Minibinder mutations against a DUF924 domain-containing protein

The binder covers a mostly helical surface of a DUF924 domain-containing protein from Gammaproteobacteria, where aromatic and aliphatic side chains form a patch bordered by charged residues. Everything said here about binding, structures and outcomes alike, comes from computational prediction and not from measurement.

Target sequence: MQYKDVLDFWFNELEVKDWFAKNLDLDEQIRQRFGKLHQSAVQCELYSWREMPEGRLAEIIVLDQFSRNLYRDSAKAFAADALALALAQQAVQLGEDNKLTSEQKSFLYMPICIASPC

Starting binder, 87 residues: NDDELFLSVEKLKKIVKFFLERDGVKASAKKIDKIVKRLIKFYKKEYKHNSGKEIDDDEDDNKIKIPRADFPLFMKFVDKEAAKLKQ

Co-folded model of the target and the binder:
Amino acid sequence: MQYKDVLDFWFNELEVKDWFAKNLDLDEQIRQRFGKLHQSAVQCELYSWREMPEGRLAEIIVLDQFSRNLYRDSAKAFAADALALALAQQAVQLGEDNKLTSEQKSFLYMPICIASPC
Amino acid sequence: NDDELFLSVEKLKKIVKFFLERDGVKASAKKIDKIVKRLIKFYKKEYKHNSGKEIDDDEDDNKIKIPRADFPLFMKFVDKEAAKLKQ
């Protein structure tokens, strides 16, 4: 499983409406395709993805977005939020966000913008 | 956690400011307030369109709670506002 598989799924297979709506069929697709990857992400096993700006983004999407699809209506949906926030803050500090498209940046910044006020 | 991550008006102001600054756009607090008011009106319209229901118009804008799941919709809106300011 490569970080490009996550990005192709999120940005090319899914449509904007899929990001905004609760969809249990989508949740099950994420579980089937990315459930093992999500386990690796929460264990910090995907650190090699951080060599690329898009890899950093993909890791953050897995931790931030897929957690909510996998554990909808559960506190477990938020268990990786601190890790996603730290990775997003590091990417911004390193200027890696500037190498992403505007659409990609929005998902990189989401953990930062949703966290408690700085 | 009884309250999911909700976006208050004060949080929306910080989000708009953050995005504008990352895009290299400086805007006054007055300009940011106007963008946030337009964002709230846009959200109320999209909510009615997608749900068939209206958000209570009698509520103070400062008391509106917007769930985290609607954040990407707002980021797309703010990107358009930032693009207008760069022109």
């Amino acid at each position: 499983m490569q970080y490009k598989d996550v990005l192709d799924f999120w940005f090319n297979e899914l449509e904007v409406k899929d990001w905004f709506a609760k969809n249990l069929d989508l949740d099950e697709q994420i579980r089937q395709r990315f459930g093992k990857l999500h386990q690796s992400a929460v264990q910090c096993e995907l650190y090699s993805w951080r060599e690329m700006p898009e890899g950093r983004l993909a890791e953050i999407i897995v931790l931030d977005q897929f957690s909510r699809n996998l554990y909808r209506d559960s506190a477990k949906a938020f268990a990786a939020d601190a890790l996603a926030l730290a990775l997003a803050q590091q990417a911004v500090q390193l200027g890696e966000d500037n190498k992403l498209t505007s659409e990609q940046k929005s998902f990189l910044y989401m953990p930062i913008c949703i966290a408690s006020p700085c | 956690n009884d309250d999911e991550l909700f976006l208050s008006v004060e949080k929306l102001k910080k989000i708009v400011k953050f995005f504008l600054e990352r895009d290299g756009v400086k805007a006054s607090a007055k300009k940011i307030d106007k963008i946030v008011k337009r964002l709230i009106k846009f959200y109320k319209k999209e909510y009615k369109h997608n749900s068939g229901k209206e958000i209570d118009d009698d509520e103070d804008d400062n008391k509106i709670k917007i769930p985290r799941a609607d954040f990407p919709l707002f980021m797309k809106f703010v990107d358009k506002e930032a693009a207008k300011l760069k022109q």

At the start, the binder's first helix lays Ile15, Phe18 and Phe19 over the patch around target Tyr109 and Cys113, and its Arg22 pairs with target Asp97. From the third helix, Arg68, Phe71, Pro72, Leu73 and Met75 cover a stretch that includes target Phe20, Met110 and Ile114. Both chains have an arginine at position 68. Each step makes one mutation in the incumbent, the best design so far, and is compared with it.

Step 1. K11H underperforms the starting design in silico. Lys11, in the binder's first helix, donates a hydrogen bond to the backbone of target Ala115, whereas histidine only grazes target Cys113 and Ser116. The shorter, stiffer side chain probably has trouble reaching a backbone carbonyl. Lysine stays.

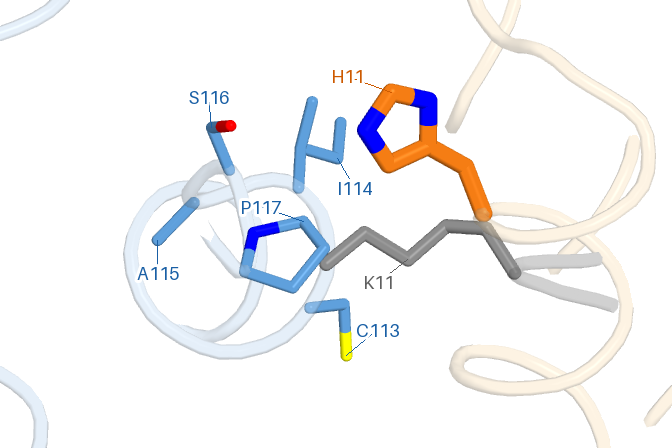
K11H near target Cys113, Ala115 and Ser116, with the old side chain in gray, the new one in orange and target residues in blue. Dashes in these pictures mark polar contacts in a single prediction; only those that persist from model to model count as bonds in the text.

Step 2. D70F outperforms the incumbent in silico and is carried forward. This third-helix position makes only marginal contact with target Phe20, before and after. Elsewhere, binder Glu4 gains a salt bridge to target Arg68, and Lys11 loses its hydrogen bond. A nonpolar ring may be a better neighbor for Phe20 than a carboxylate, though the direct contacts do not establish this.

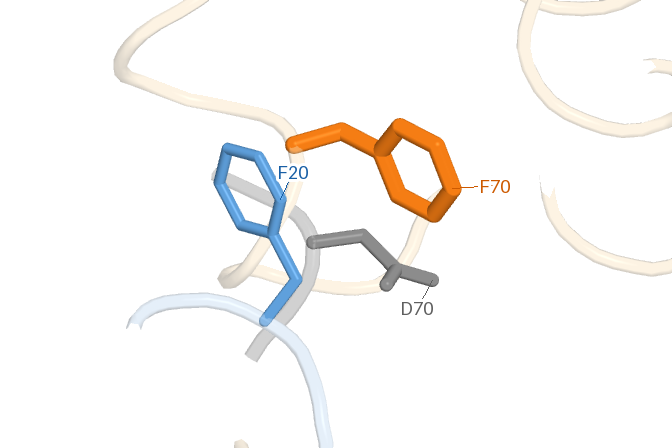
D70F beside target Phe20.

Step 3. With P67N, the design outperforms the incumbent in silico and replaces it. Neither residue holds a steady target contact from this site in the binder's second strand. However, binder Phe70 now packs against target Phe20, while the Glu4 salt bridge disappears. Removing proline's backbone constraint may let the nearby helix settle its ring onto the target.

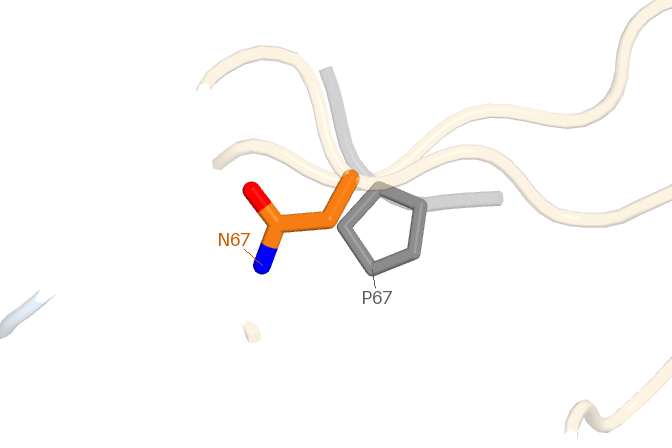
P67N, with no target residue close enough to be drawn.

Step 4. R68L underperforms by a wide margin in silico and is discarded. Binder Arg68, in the third helix, forms a salt bridge with target Asp64 and lies against target Arg68, Met110 and Ile114. Leucine retains only Ile114. Arginine's long stem and charged tip appear to suit this mixed site, despite the like charge next to it.

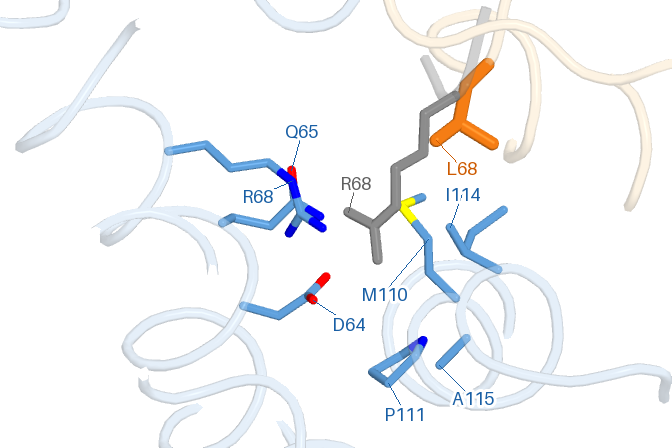
R68L among target Asp64, Arg68, Met110 and Ile114.

Step 5. R68M also underperforms heavily in silico, so arginine remains. Methionine preserves the packing on target Met110 and Ile114, but it cannot pair with Asp64, and the binder shifts its pose. This suggests that hydrophobic reach is insufficient here without the positive charge.

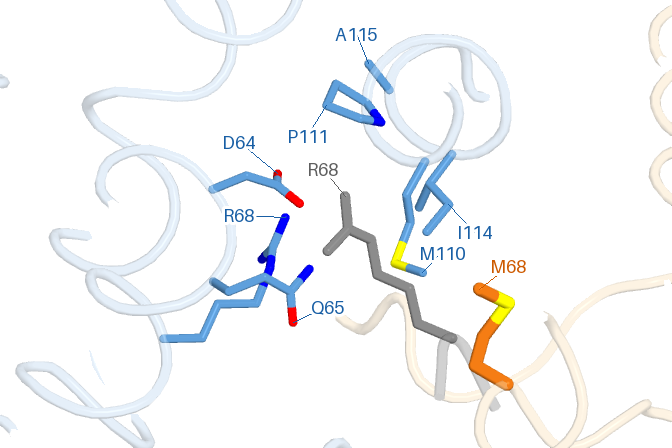
R68M with target Asp64, Met110 and Ile114.

Step 6. D2S performs on a par with the incumbent in silico and is not adopted. In the binder's N-terminal loop, Asp2 sits near the like-charged target Asp73. Serine removes that pairing and touches target Phe78, while binder Asp3 gains a salt bridge to target Arg72. These seemingly favorable changes bring no net benefit, perhaps because the loop is mobile and exposed to water.

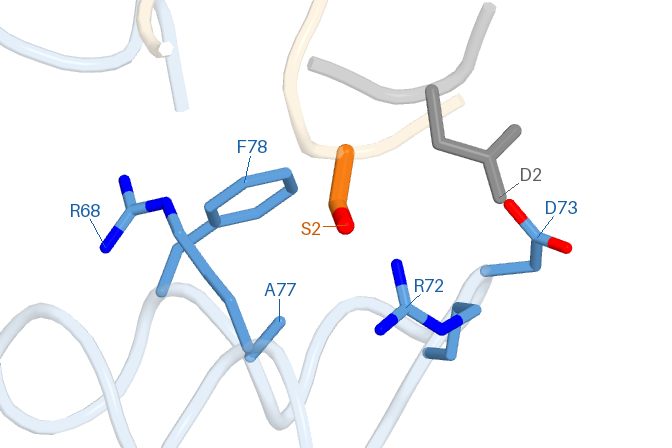
D2S near target Arg72, Asp73 and Phe78.

Step 7. D3E makes no appreciable difference in silico, and the incumbent stands. Asp3 merely brushes target Arg68, while the longer glutamate forms a salt bridge with it and packs on target Phe78. Binder Asn1 also picks up contacts with target Trp19, Gln65 and Arg68. Again, extra contacts in this loop do not amount to a better design.

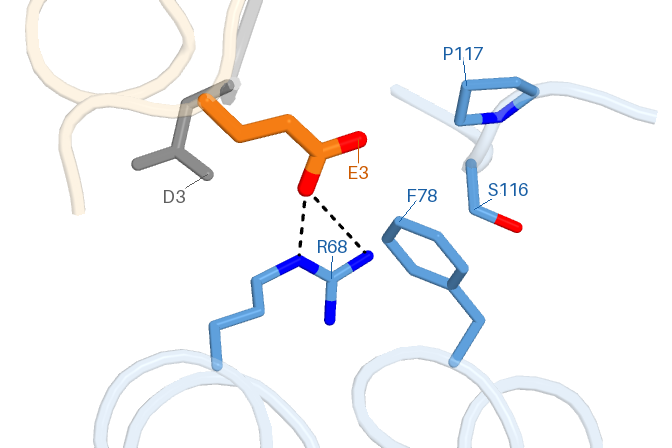
D3E near target Arg68 and Phe78.

Step 8. F71Y underperforms sharply in silico and is dropped. From the third helix, Phe71 nestles among target Ser106, Tyr109, Met110, Cys113 and Ile114. Tyrosine leaves Tyr109 and Cys113 for Phe107 and Pro111, the pose moves, and binder Phe18 loses its hold on target Tyr109, Ile112 and Cys113. The largely nonpolar site probably cannot accommodate the added hydroxyl in the original arrangement.

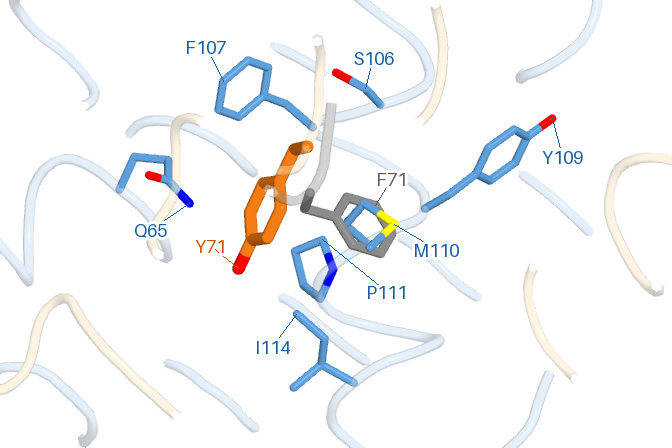
F71Y among target Ser106, Phe107, Tyr109, Met110 and Ile114.

Step 9. R68D underperforms severely in silico and is rejected. The variant has no reliably predicted pose, so its contacts cannot be read. Aspartate lacks arginine's nonpolar stem and would bring a negative charge toward target Asp64. The result fits the leucine and methionine variants in pointing to a need for a long, positive side chain.

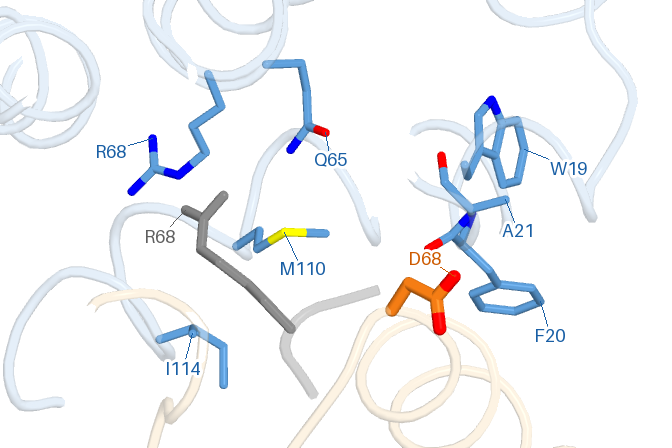
R68D laid onto the earlier design's pose, near target Arg68, Met110 and Ile114.

Step 10. A69G outperforms the incumbent in silico and takes its place. Ala69, in the third helix, packs on target Phe20, while glycine only skims Trp19 and Phe20. Binder Asn1 gains backbone hydrogen bonding to target Trp19, a hydrogen bond to Gln65 and packing on Arg68. Losing the methyl group may make room for a closer fit. The Asn1 contacts alone are an incomplete explanation, since they also appear in step 7 without benefit.

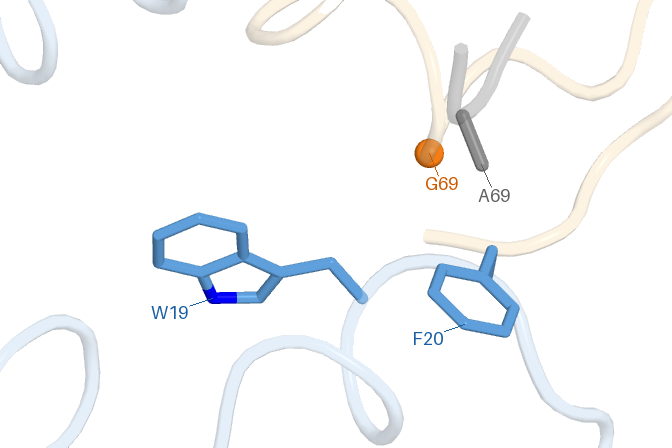
A69G beside target Trp19 and Phe20.

Step 11. F70N underperforms the new incumbent greatly in silico, and phenylalanine is retained. Phe70 rests on target Phe20, which asparagine hardly reaches. Binder Asp2 also loses its contacts with target Trp19 and Phe20. Together with the original aspartate, this suggests that a small polar residue covers the target's ring poorly.

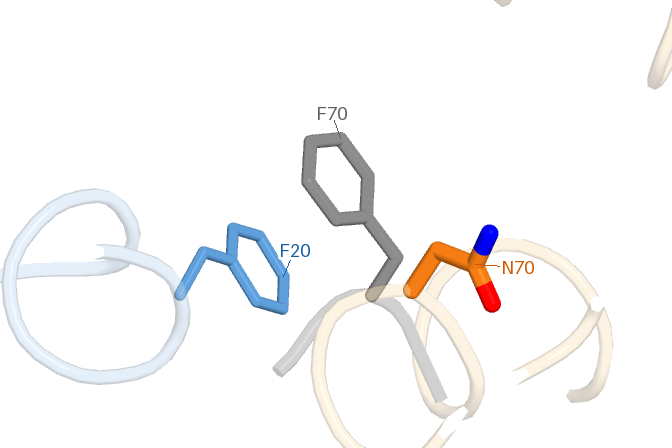
F70N beside target Phe20.

Step 12. K11R comes out level in silico and is not kept. In the incumbent, Lys11 hydrogen-bonds to the backbone of target Cys113, and arginine bonds to that of both Ile112 and Cys113. Either long, flexible donor seems adequate where histidine falls short.

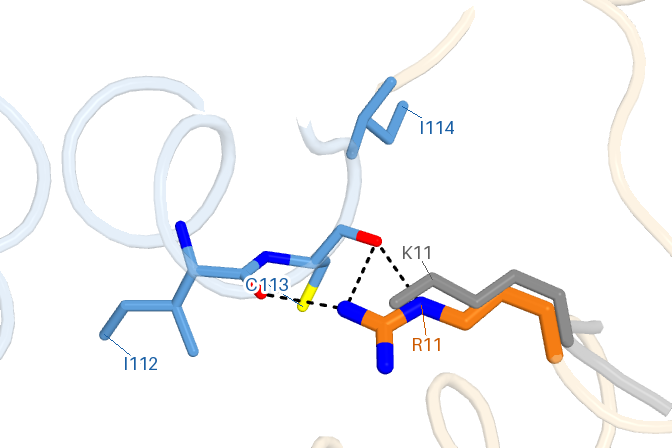
K11R near target Ile112, Cys113 and Ile114.

Step 13. F19L roughly matches the incumbent in silico, so Phe19 stays. Both side chains pack against target Tyr109 from the first helix. This contact apparently needs hydrophobic surface but does not require an aromatic ring.

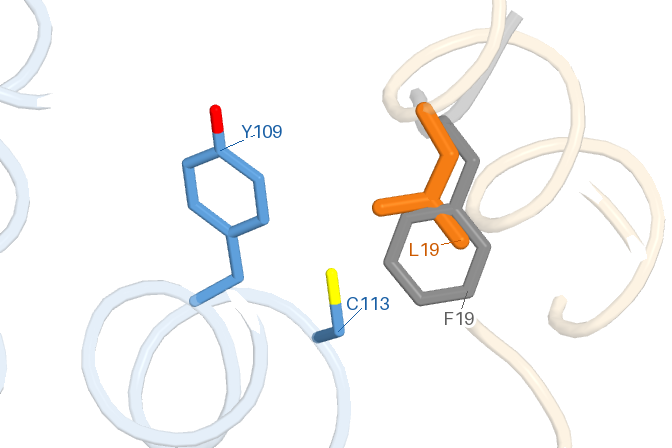
F19L near target Tyr109 and Cys113.

Step 14. I15M neither outperforms nor underperforms in silico, leaving the incumbent unchanged. Isoleucine and methionine each touch target Cys113 from the first helix. The site seems to accept a branched or an unbranched nonpolar chain.

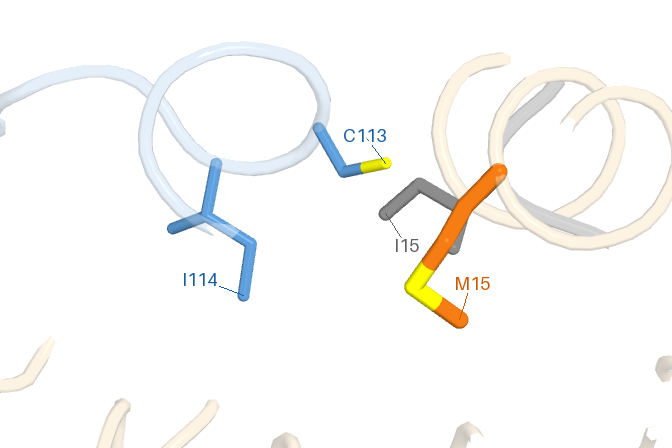
I15M near target Cys113 and Ile114.

Step 15. For D3A, the result in silico is about even, and Asp3 remains. The incumbent's Asp3 now packs on target Arg68 and forms a salt bridge with it, both of which alanine gives up. As in step 7, a salt bridge from this loop position appears to contribute little.

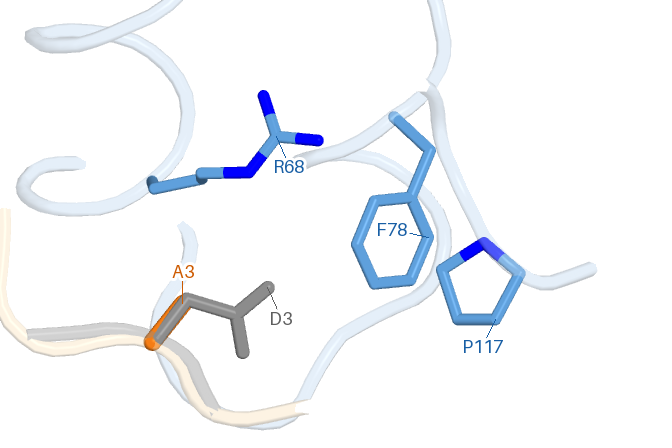
D3A near target Arg68, Phe78 and Pro117.

Step 16. F70Y underperforms substantially in silico and is set aside. Tyrosine still packs on target Phe20, but binder Asn1 loses its contacts with target Trp19, Gln65 and Arg68. The hydroxyl may disturb the fit around the N-terminal loop, although the ring's own contact does not explain so large a drop.

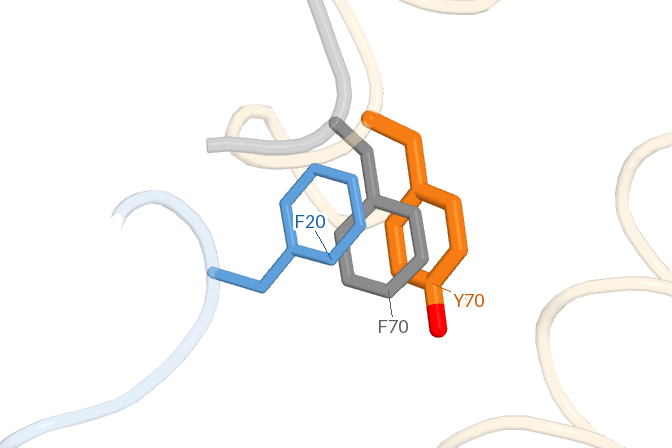
F70Y beside target Phe20.

Step 17. P72D underperforms drastically in silico, so proline stays. Pro72, in the third helix, fits against target Trp19, Ser106 and Phe107, whereas the aspartate variant yields no dependable pose. Placing a carboxylate against these aromatic rings is probably costly, and the proline may also help shape the binder's backbone.

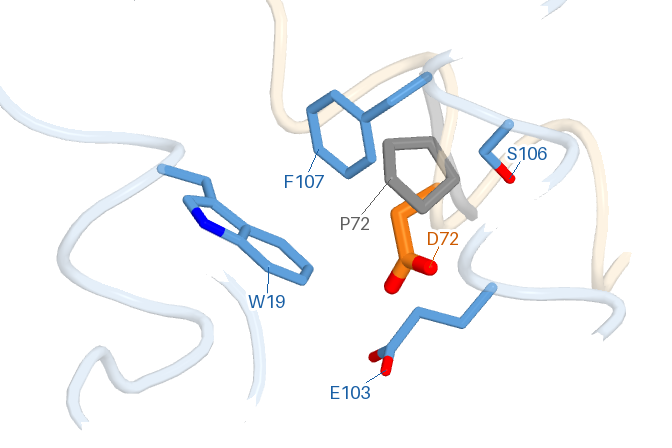
P72D among target Trp19, Glu103, Ser106 and Phe107.

Step 18. D79K underperforms by a large margin in silico and is not adopted. Farther along the third helix, Asp79 hydrogen-bonds to target Ser102, while lysine finds no stable partner. Binder Asn1 again loses its contacts with target Trp19, Gln65 and Arg68. A short hydrogen-bond acceptor seems to suit this site, though the mutation changes length and charge together.

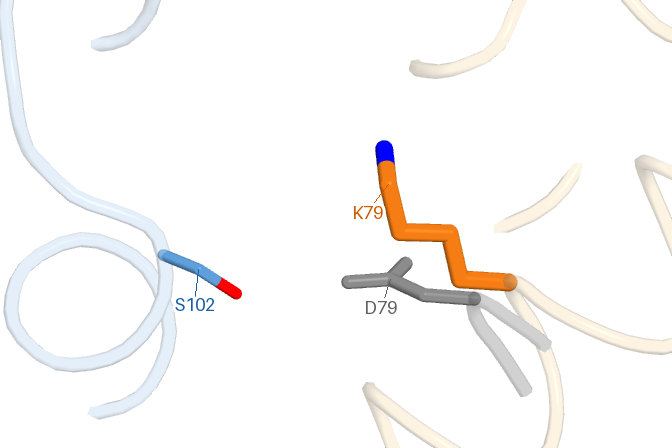
D79K near target Ser102.

The best design overall is the one from step 10, carrying P67N, A69G and D70F. It far outperforms the starting design in silico, and its interface is predicted with confidence. All its mutations lie near target Phe20, where Phe70 packs and Asn67 now contributes both packing and a hydrogen bond to the target backbone.

Final binder: NDDELFLSVEKLKKIVKFFLERDGVKASAKKIDKIVKRLIKFYKKEYKHNSGKEIDDDEDDNKIKINRGFFPLFMKFVDKEAAKLKQ

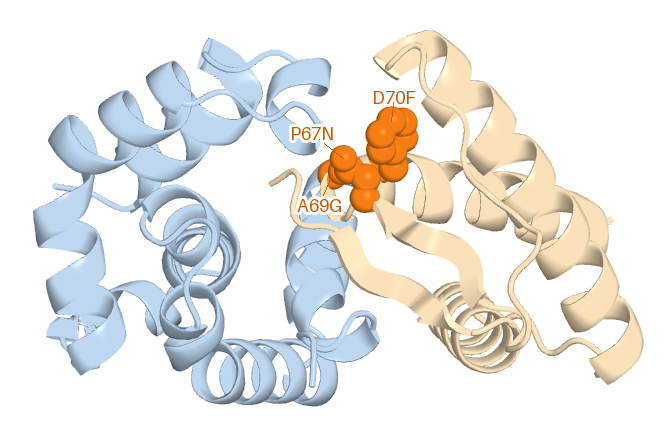
The whole final complex, with the target in pale blue, the binder in pale orange and the side chains that differ from the start as orange spheres.

Against this target, the predictions favor a binder anchored by its third helix. Binder position 68 calls for arginine, pairing with target Asp64 while lying along Met110 and Ile114. Phenylalanine is preferred at position 71, in the nonpolar site around target Tyr109 to Ile114, and at position 70, against target Phe20. Proline at 72 suits target Trp19 and Phe107, and aspartate at 79 suits Ser102. Asparagine at 67 and glycine at 69 are favored, possibly because they ease the fit around Phe20.

The first helix is more forgiving where tested, accepting isoleucine or methionine at 15, phenylalanine or leucine at 19, and lysine or arginine at 11. Binder Phe18 and Arg22 maintain contacts with the target but are untested. The mutations tried at positions 2 and 3 change little. The predictions argue against neutral or acidic replacements at 68, tyrosine at 70 or 71, small polar residues at 70, aspartate at 72, lysine at 79 and histidine at 11.